The starting design is a nanobody that sits against a mostly looped surface of a cytoplasmic protein from Pezizomycotina fungi, using all three CDRs and part of its framework. Nothing here is measured in a laboratory: the structures are predicted, and each effect is judged from the modelled interface.

Target: MSEQESSPNYGRPLTDATLTIRVIKSFEYRTCKNAVLHHLDLTTLTAGELKEKVREHVKTMSGWKVYKNLELDTLKLYTKAQGTKTSNLIINMEDKDDSFVFRDDAKTLAEYGCEHETEISFFNWEAYAAFKANPVEKW

Starting nanobody: QVQLQESGGGLVQAGGSLRLSCKASGITVSDYNVTWYRQAPGKERELVALITFFGTTNTVDSVKGRFTISRDNVQNTVYLEMNNLKPEDTAVYYCNAFGIGSGSDYWGQGTQVTVSS

Co-folded model of the target and the binder:
């Protein structure tokens, strides 16, 4: 019996969904902050438009001061993929050949398989590539 | 050469059923997100149902409970089972295969579904 099934946001349609965007400041120090975006139409919102929405959120909302100068360029699926129960990791590393990275900014979030309450990481590609090549874990 | 071939469309009475097939060649269909779209005359193309390369499915609310997407990896084919069809489901249905990581994007030619009242 799952108590999460009583959430008022559970089961929302693709045309009126909530996404959680995990904006990553540092892979080494595992610092990130969530931007929760509501009332999104995933069947029309593109990956490129999502990037702009989050950049604007970071620039305008309180609590984002240390994130405002990051060069955020890459979206990657964090949840809703098989084996994505890796909440202890700063980023989902269960994909092969970066298959969870959203490479086409013109595709809609629904086309990437996103749905209500999908979590997506947003970060700098070069920092991510460096992390992949030499992952460092600190407690 | 990559090809997607849709089949299974046709004329059906309201309340009826059809099963559409999207057979792929030149790619392994399970490496892709495969989406069925439809386009009615004078309307924009719309997403109907999707199966991700990792097997998760999603359908838009207007067809949820009536349409089911599935994949047969042996036949390299993705299906759209359409039940309790309504006149508003009349459209050309297109199959799309999209490689998230690669950005590859393949389309079939479409198959006509016509639902008479």
């Amino acid at each position: 019996m799952s108590e999460q099934e009583s959430s008022p946001n559970y089961g929302r349609p693709l045309t009126d969904a909530t996404l959680t965007i995990r904006v990553i400041k540092s892979f080494e120090y595992r610092t990130c902050k969530n931007a929760v975006l509501h009332h999104l139409d995933l069947t029309t919102l593109t990956a490129g438009e999502l990037k702009e929405k989050v950049r604007e959120h970071v620039k305008t909302m309180s609590g984002w001061k240390v994130y405002k100068n990051l060069e955020l360029d890459t979206l990657k699926l964090y949840t809703k993929a098989q084996g994505t129960k890796t909440s202890n990791l700063i980023i989902n590393m269960e994909d092969k050949d970066d298959s969870f990275v959203f490479r086409d900014d013109a595709k809609t979030l629904a086309e990437y398989g996103c749905e209500h309450e999908t979590e997506i990481s947003f970060f700098n590609w070069e920092a991510y590539a460096a992390f992949k090549a030499n992952p460092v874990e600190k407690w | 050469q990559v090809q997607l071939q849709e089949s299974g469309g046709g004329l059906v009475q309201a309340g009826g059923s059809l099963r559409l097939s999207c057979k792929a060649s030149g790619i392994t269909v399970s490496d892709y997100n495969v989406t069925w779209y439809r386009q009615a005359p004078g309307k924009e193309r719309e997403l109907v149902a999707l199966i991700t390369f990792f097997g998760t499915t999603n359908t838009v609310d207007s067809v949820k409970g009536r349409f089911t997407i599935s994949r047969d990896n042996v036949q390299n084919t993705v299906y759209l089972e359409m039940n309790n069809l309504k006149p508003e489901d009349t459209a050309v249905y297109y199959c799309n295969a999209f490689g998230i990581g690669s950005g590859s994007d393949y389309w079939g030619q479409g198959t006509q579904v016509t639902v008479s009242s």

Numbering is sequential along each chain, not by an antibody scheme. The binder's N33, Y37 and L50 gather around target E111, while framework residues L47 and D61 rest on target A110 and P13. In CDR2, F53 and F54 lie against target F100, and N58 reaches target L14 and E115. CDR3 covers target F102, R103, D104, K107 and Y112. Each mutant is compared with the parent sequence, the best design so far.

The CDR3 edit S102Y is computed to be unfavorable. The serine only grazes target R103, and with tyrosine the complex has no reliable pose. A rigid ring may be hard to accommodate here, though the contacts do not show why.

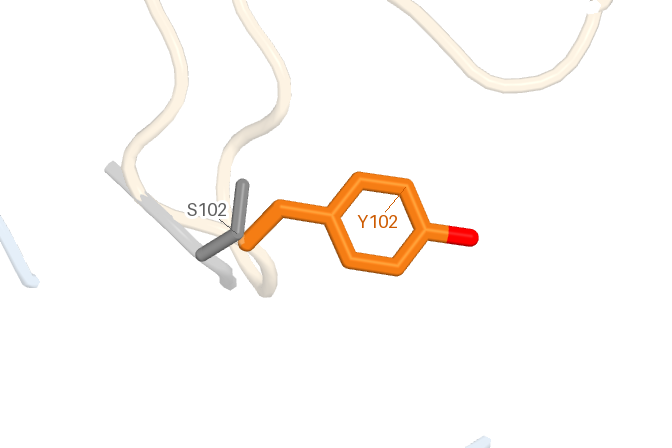
S102Y, with the old side chain in gray and the new one in orange; target residues are blue in the close-ups, but none is near enough to draw here. Each close-up shows one of several predicted models, with close polar atoms joined by dashes; a bond that most other predictions lack is treated as absent in the text.

With N58L in CDR2, predicted affinity rises. The asparagine touches target L14 and hydrogen-bonds to E115, whereas leucine packs against G113 and E115. Nonpolar packing seems worth more here than the hydrogen bond, and L58 joins the parent sequence.

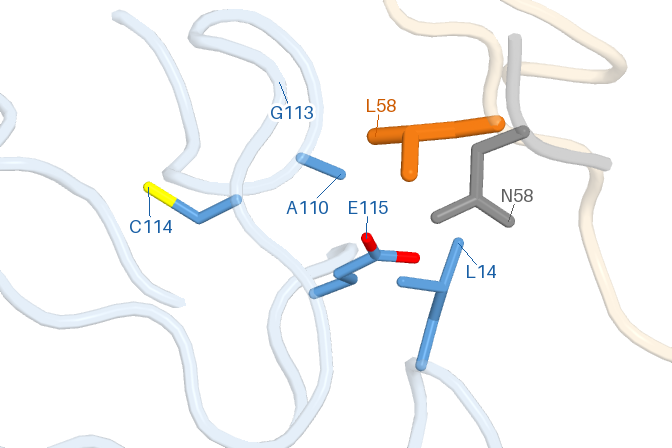
N58L beside target L14, A110, G113, C114 and E115.

N33G in CDR1 is expected to reduce affinity sharply. The asparagine hydrogen-bonds to the backbone of target E111. Glycine has no side chain to do so, and the placement becomes uncertain, suggesting that this bond is an anchor.

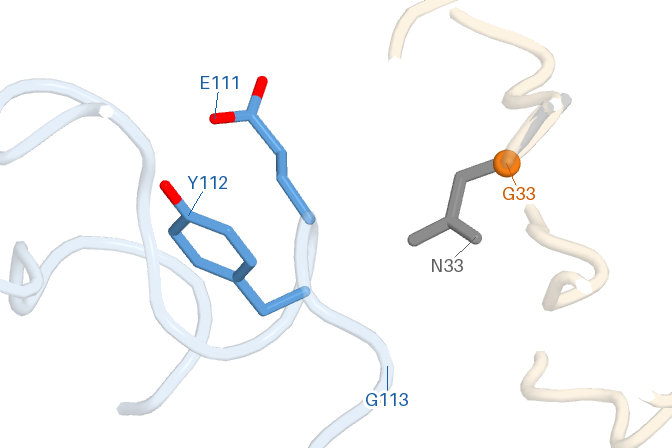
N33G, laid onto the parent's pose, with target E111, Y112 and G113.

For F53S in CDR2, predicted affinity is lower. The phenylalanine lies against target S99 and F100, while serine keeps no consistent contact. It is probably too small and polar to cover the target's ring.

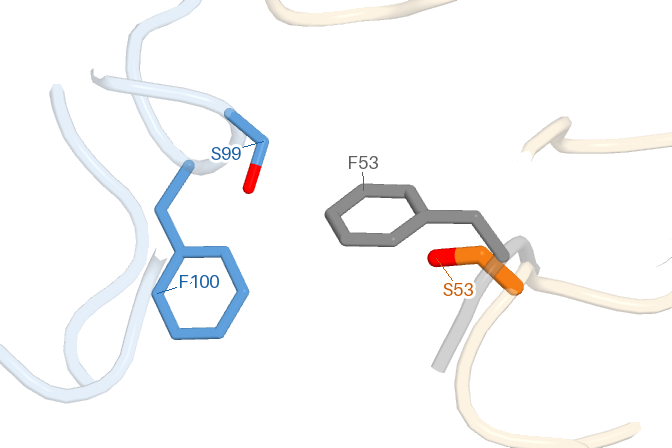
F53S with target S99 and F100.

G101Y in CDR3 is computed to be strongly unfavorable. The glycine's backbone hydrogen-bonds to target R103, and the tyrosine mutant cannot be placed with confidence. Such a close approach may depend on glycine's small size and flexibility.

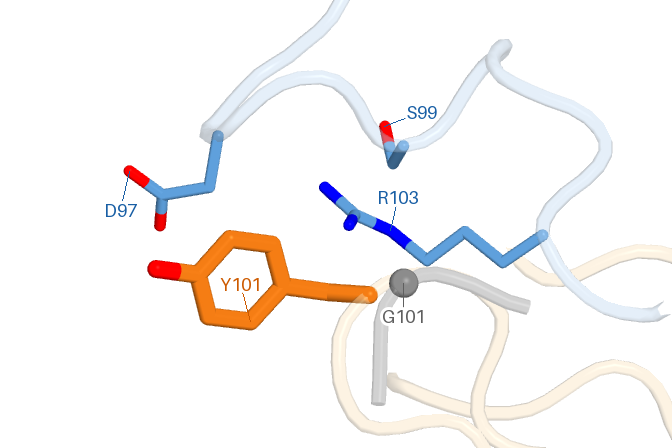
G101Y near target D97, S99 and R103.

Predicted affinity falls with F54P in CDR2. The phenylalanine packs against target L77, but proline makes no lasting contact. The likely cost is lost hydrophobic packing, perhaps along with a more constrained loop.

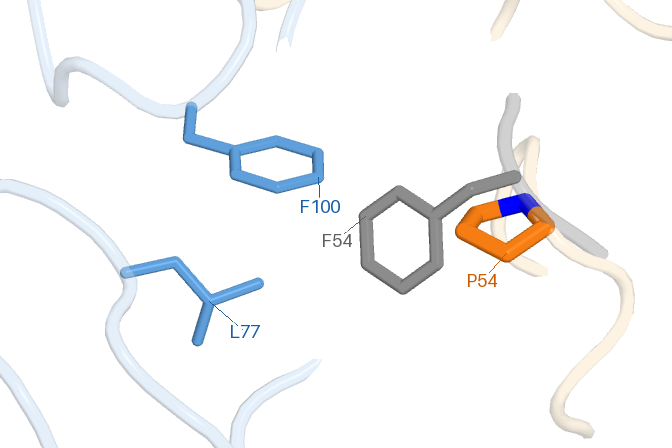
F54P with target L77 and F100.

I100M in CDR3 is expected to enhance affinity greatly. In the parent, isoleucine touches target Y112; methionine keeps that contact and adds target S99, F100 and F102. Elsewhere, binder L58 gains contact with target L14. A longer, unbranched chain apparently threads better among the aromatic rings. The parent sequence now carries N58L/I100M.

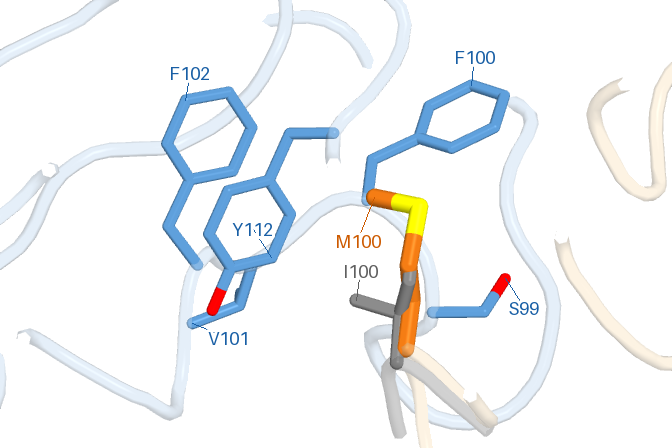
I100M among target S99, F100, V101, F102 and Y112.

With L58F, predicted affinity falls steeply. Leucine fits against target L14, G113 and E115, whereas phenylalanine leaves no dependable pose. This site seems to welcome a nonpolar group only up to a certain size.

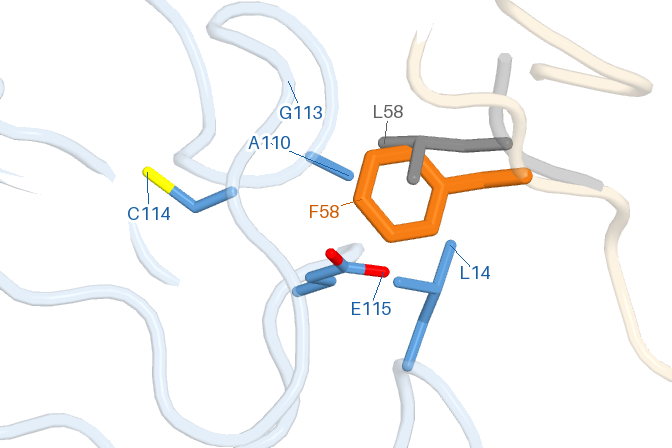
L58F beside target L14, A110, G113, C114 and E115.

M100W is computed to be very unfavorable. Tryptophan keeps target Y112 and hydrogen-bonds to the backbone of target V101, but loses methionine's packing on target S99, F100 and F102. Binder T56 also gains contact with target K80. The new contacts evidently do not compensate, so flexible fit probably matters more here than bulk.

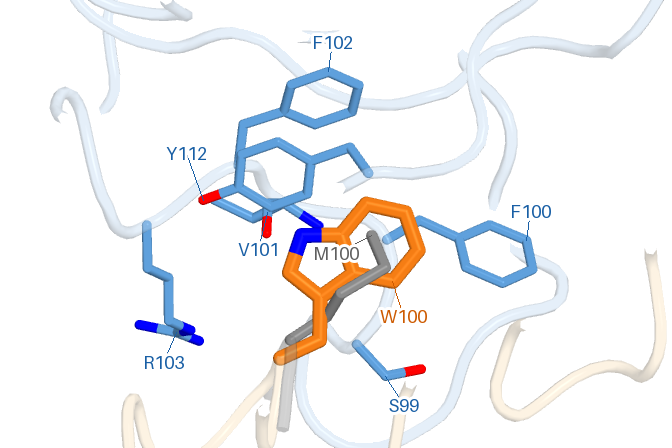
M100W among target S99, F100, V101, F102, R103 and Y112.

L50I in CDR2 leaves predicted affinity about the same. Both isomers pack against target E111, and an added contact between binder F54 and target K80 brings no clear benefit. The parent sequence keeps leucine.

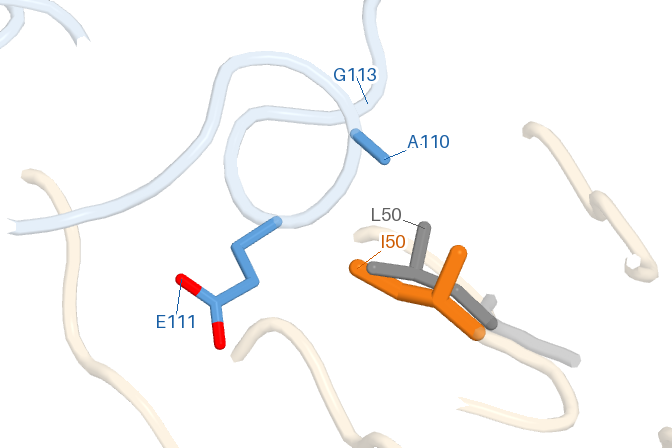
L50I with target A110, E111 and G113.

For T52Y in CDR2, predicted affinity is much lower. Threonine just brushes target G113, and with tyrosine the binder finds no well-defined position. A lightly touching residue does not necessarily have spare room around it, and the ring may crowd the interface.

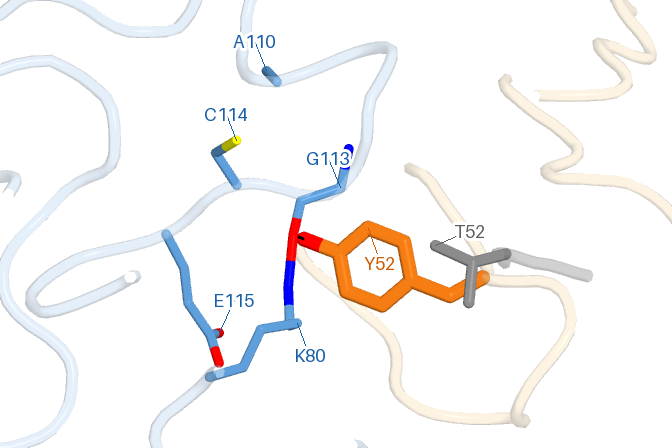
T52Y near target K80, A110, G113, C114 and E115.

D105G in CDR3 is expected to reduce affinity substantially. The aspartate forms a salt bridge with target K107; with glycine, the pose is in doubt. Losing the charge pair is the simplest explanation, although a looser loop could contribute.

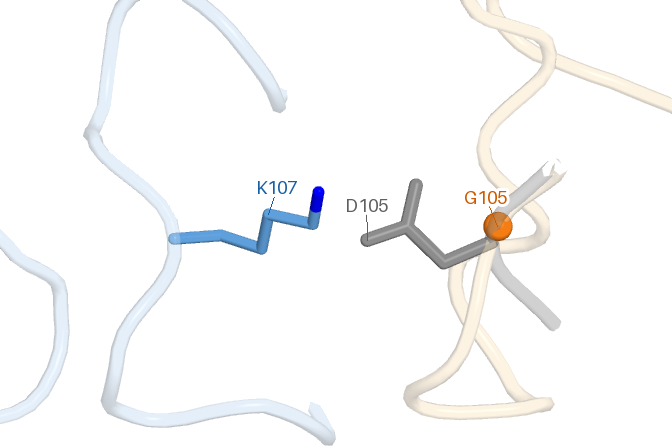
D105G, laid onto the parent's pose, with target K107.

Predicted affinity falls sharply with F98D in CDR3. The phenylalanine packs against target D104, K107 and Y112, and the aspartate mutant has no trustworthy pose. The edit removes a broad nonpolar face and may put a negative charge too near D104.

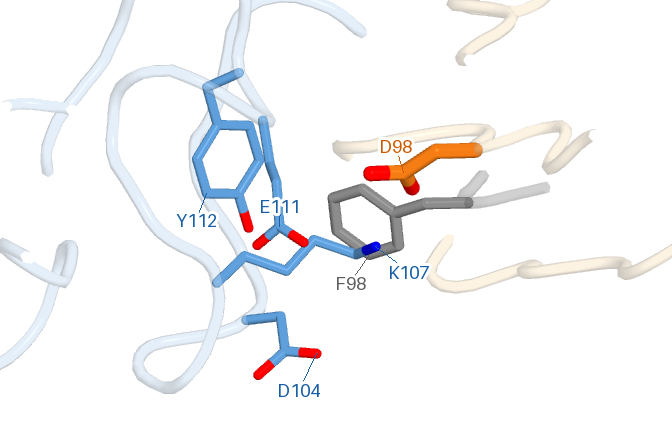
F98D with target D104, K107, E111 and Y112.

F53S, now made on the N58L/I100M parent, is again computed to be unfavorable. As before, packing on target S99 and F100 disappears. Having binder M100 against those same residues does not appear to make the ring dispensable.

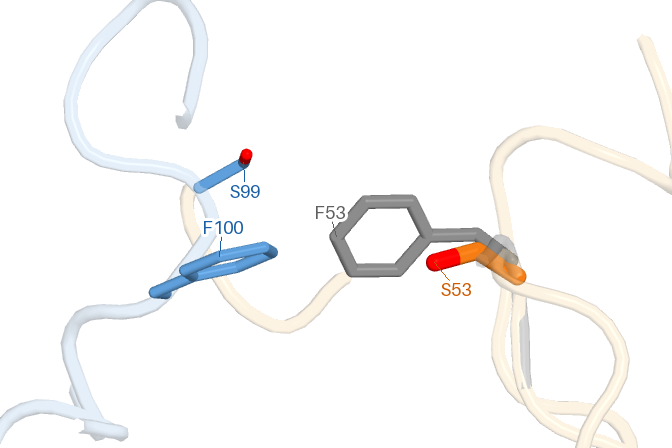
F53S with target S99 and F100.

With F98I, predicted affinity is far lower. The ring that rests on target D104, K107 and Y112 gives way to a smaller, branched group, and the placement becomes unreliable. Since both aspartate and isoleucine fare badly, the site probably needs a flat aromatic shape as well as hydrophobicity.

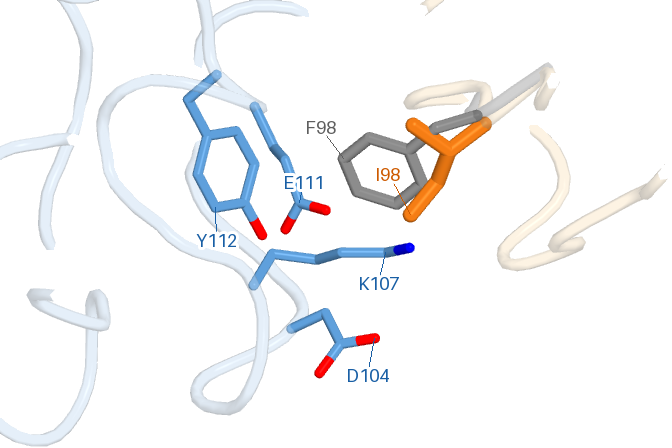
F98I, laid onto the parent's pose, with target D104, K107, E111 and Y112.

S102R is expected to enhance affinity. The serine has no stable contact in this parent, while arginine packs against target S99; binder D61 meanwhile loses contact with target P13. A flexible chain may settle where tyrosine, tried on the starting design, could not. The nearby acidic stretch could also suit a positive charge, though no salt bridge appears. R102 is carried forward.

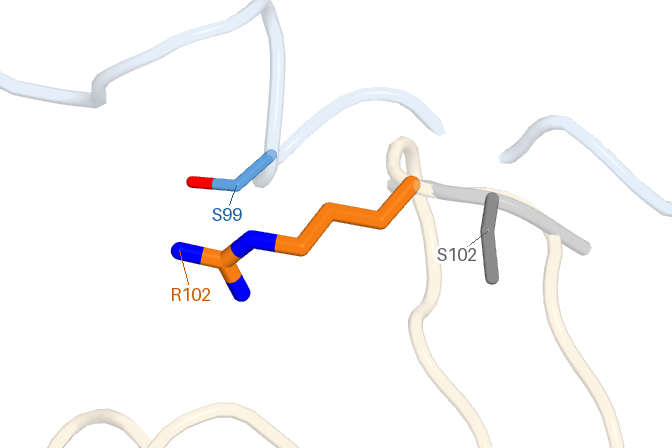
S102R with target S99.

F53Y is computed to be strongly unfavorable. Tyrosine keeps target F100 but loses S99, and the pose shifts. Binder N33 loses its hydrogen bond to target E111, binder F54 leaves target F100, and binder F98 leaves target D104. The added hydroxyl seems to fit poorly enough to disturb all three loops.

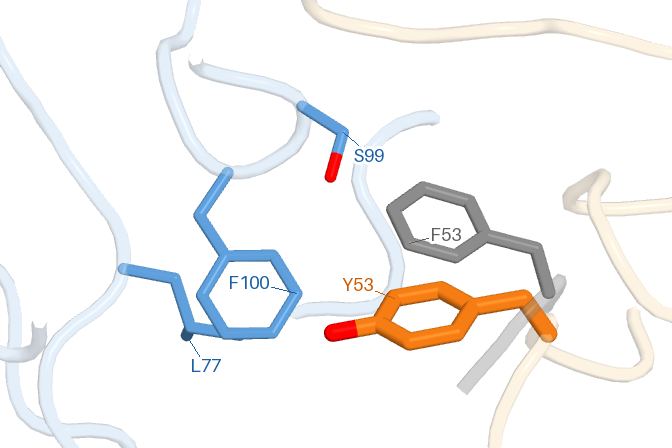
F53Y with target L77, S99 and F100.

The best design overall is N58L/I100M/S102R, with a confidently modelled interface and much higher predicted affinity than the start. Its G101 now forms backbone hydrogen bonds with the backbone of target S99 and V101.

Final nanobody: QVQLQESGGGLVQAGGSLRLSCKASGITVSDYNVTWYRQAPGKERELVALITFFGTTLTVDSVKGRFTISRDNVQNTVYLEMNNLKPEDTAVYYCNAFGMGRGSDYWGQGTQVTVSS

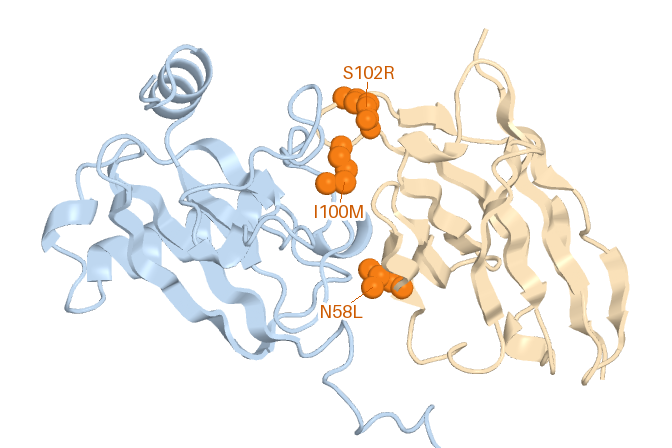
The whole final complex, with the target in pale blue, the binder in pale orange and the side chains that differ from the start as orange spheres.

For this target, the predictions favor shape-matched packing held by a few polar anchors. The hydrophobic patch of target L77, F100, F102 and Y112 is best met by phenylalanines at binder positions 53, 54 and 98 and a flexible methionine at 100. Binder position 58 prefers a medium aliphatic side chain against target L14, G113 and E115, position 50 accepts leucine or isoleucine, and position 102 benefits from arginine beside target S99. The anchors to keep are binder N33 at the target's E111 backbone, binder D105 opposite target K107, and glycine at binder position 101. Binder Y37 also hydrogen-bonds to target E111, though it is untested.

The predictions disfavor aromatic rings at binder positions 52, 58, 100, 101 and 102, smaller replacements for the three phenylalanines, and even one added hydroxyl on the ring at 53.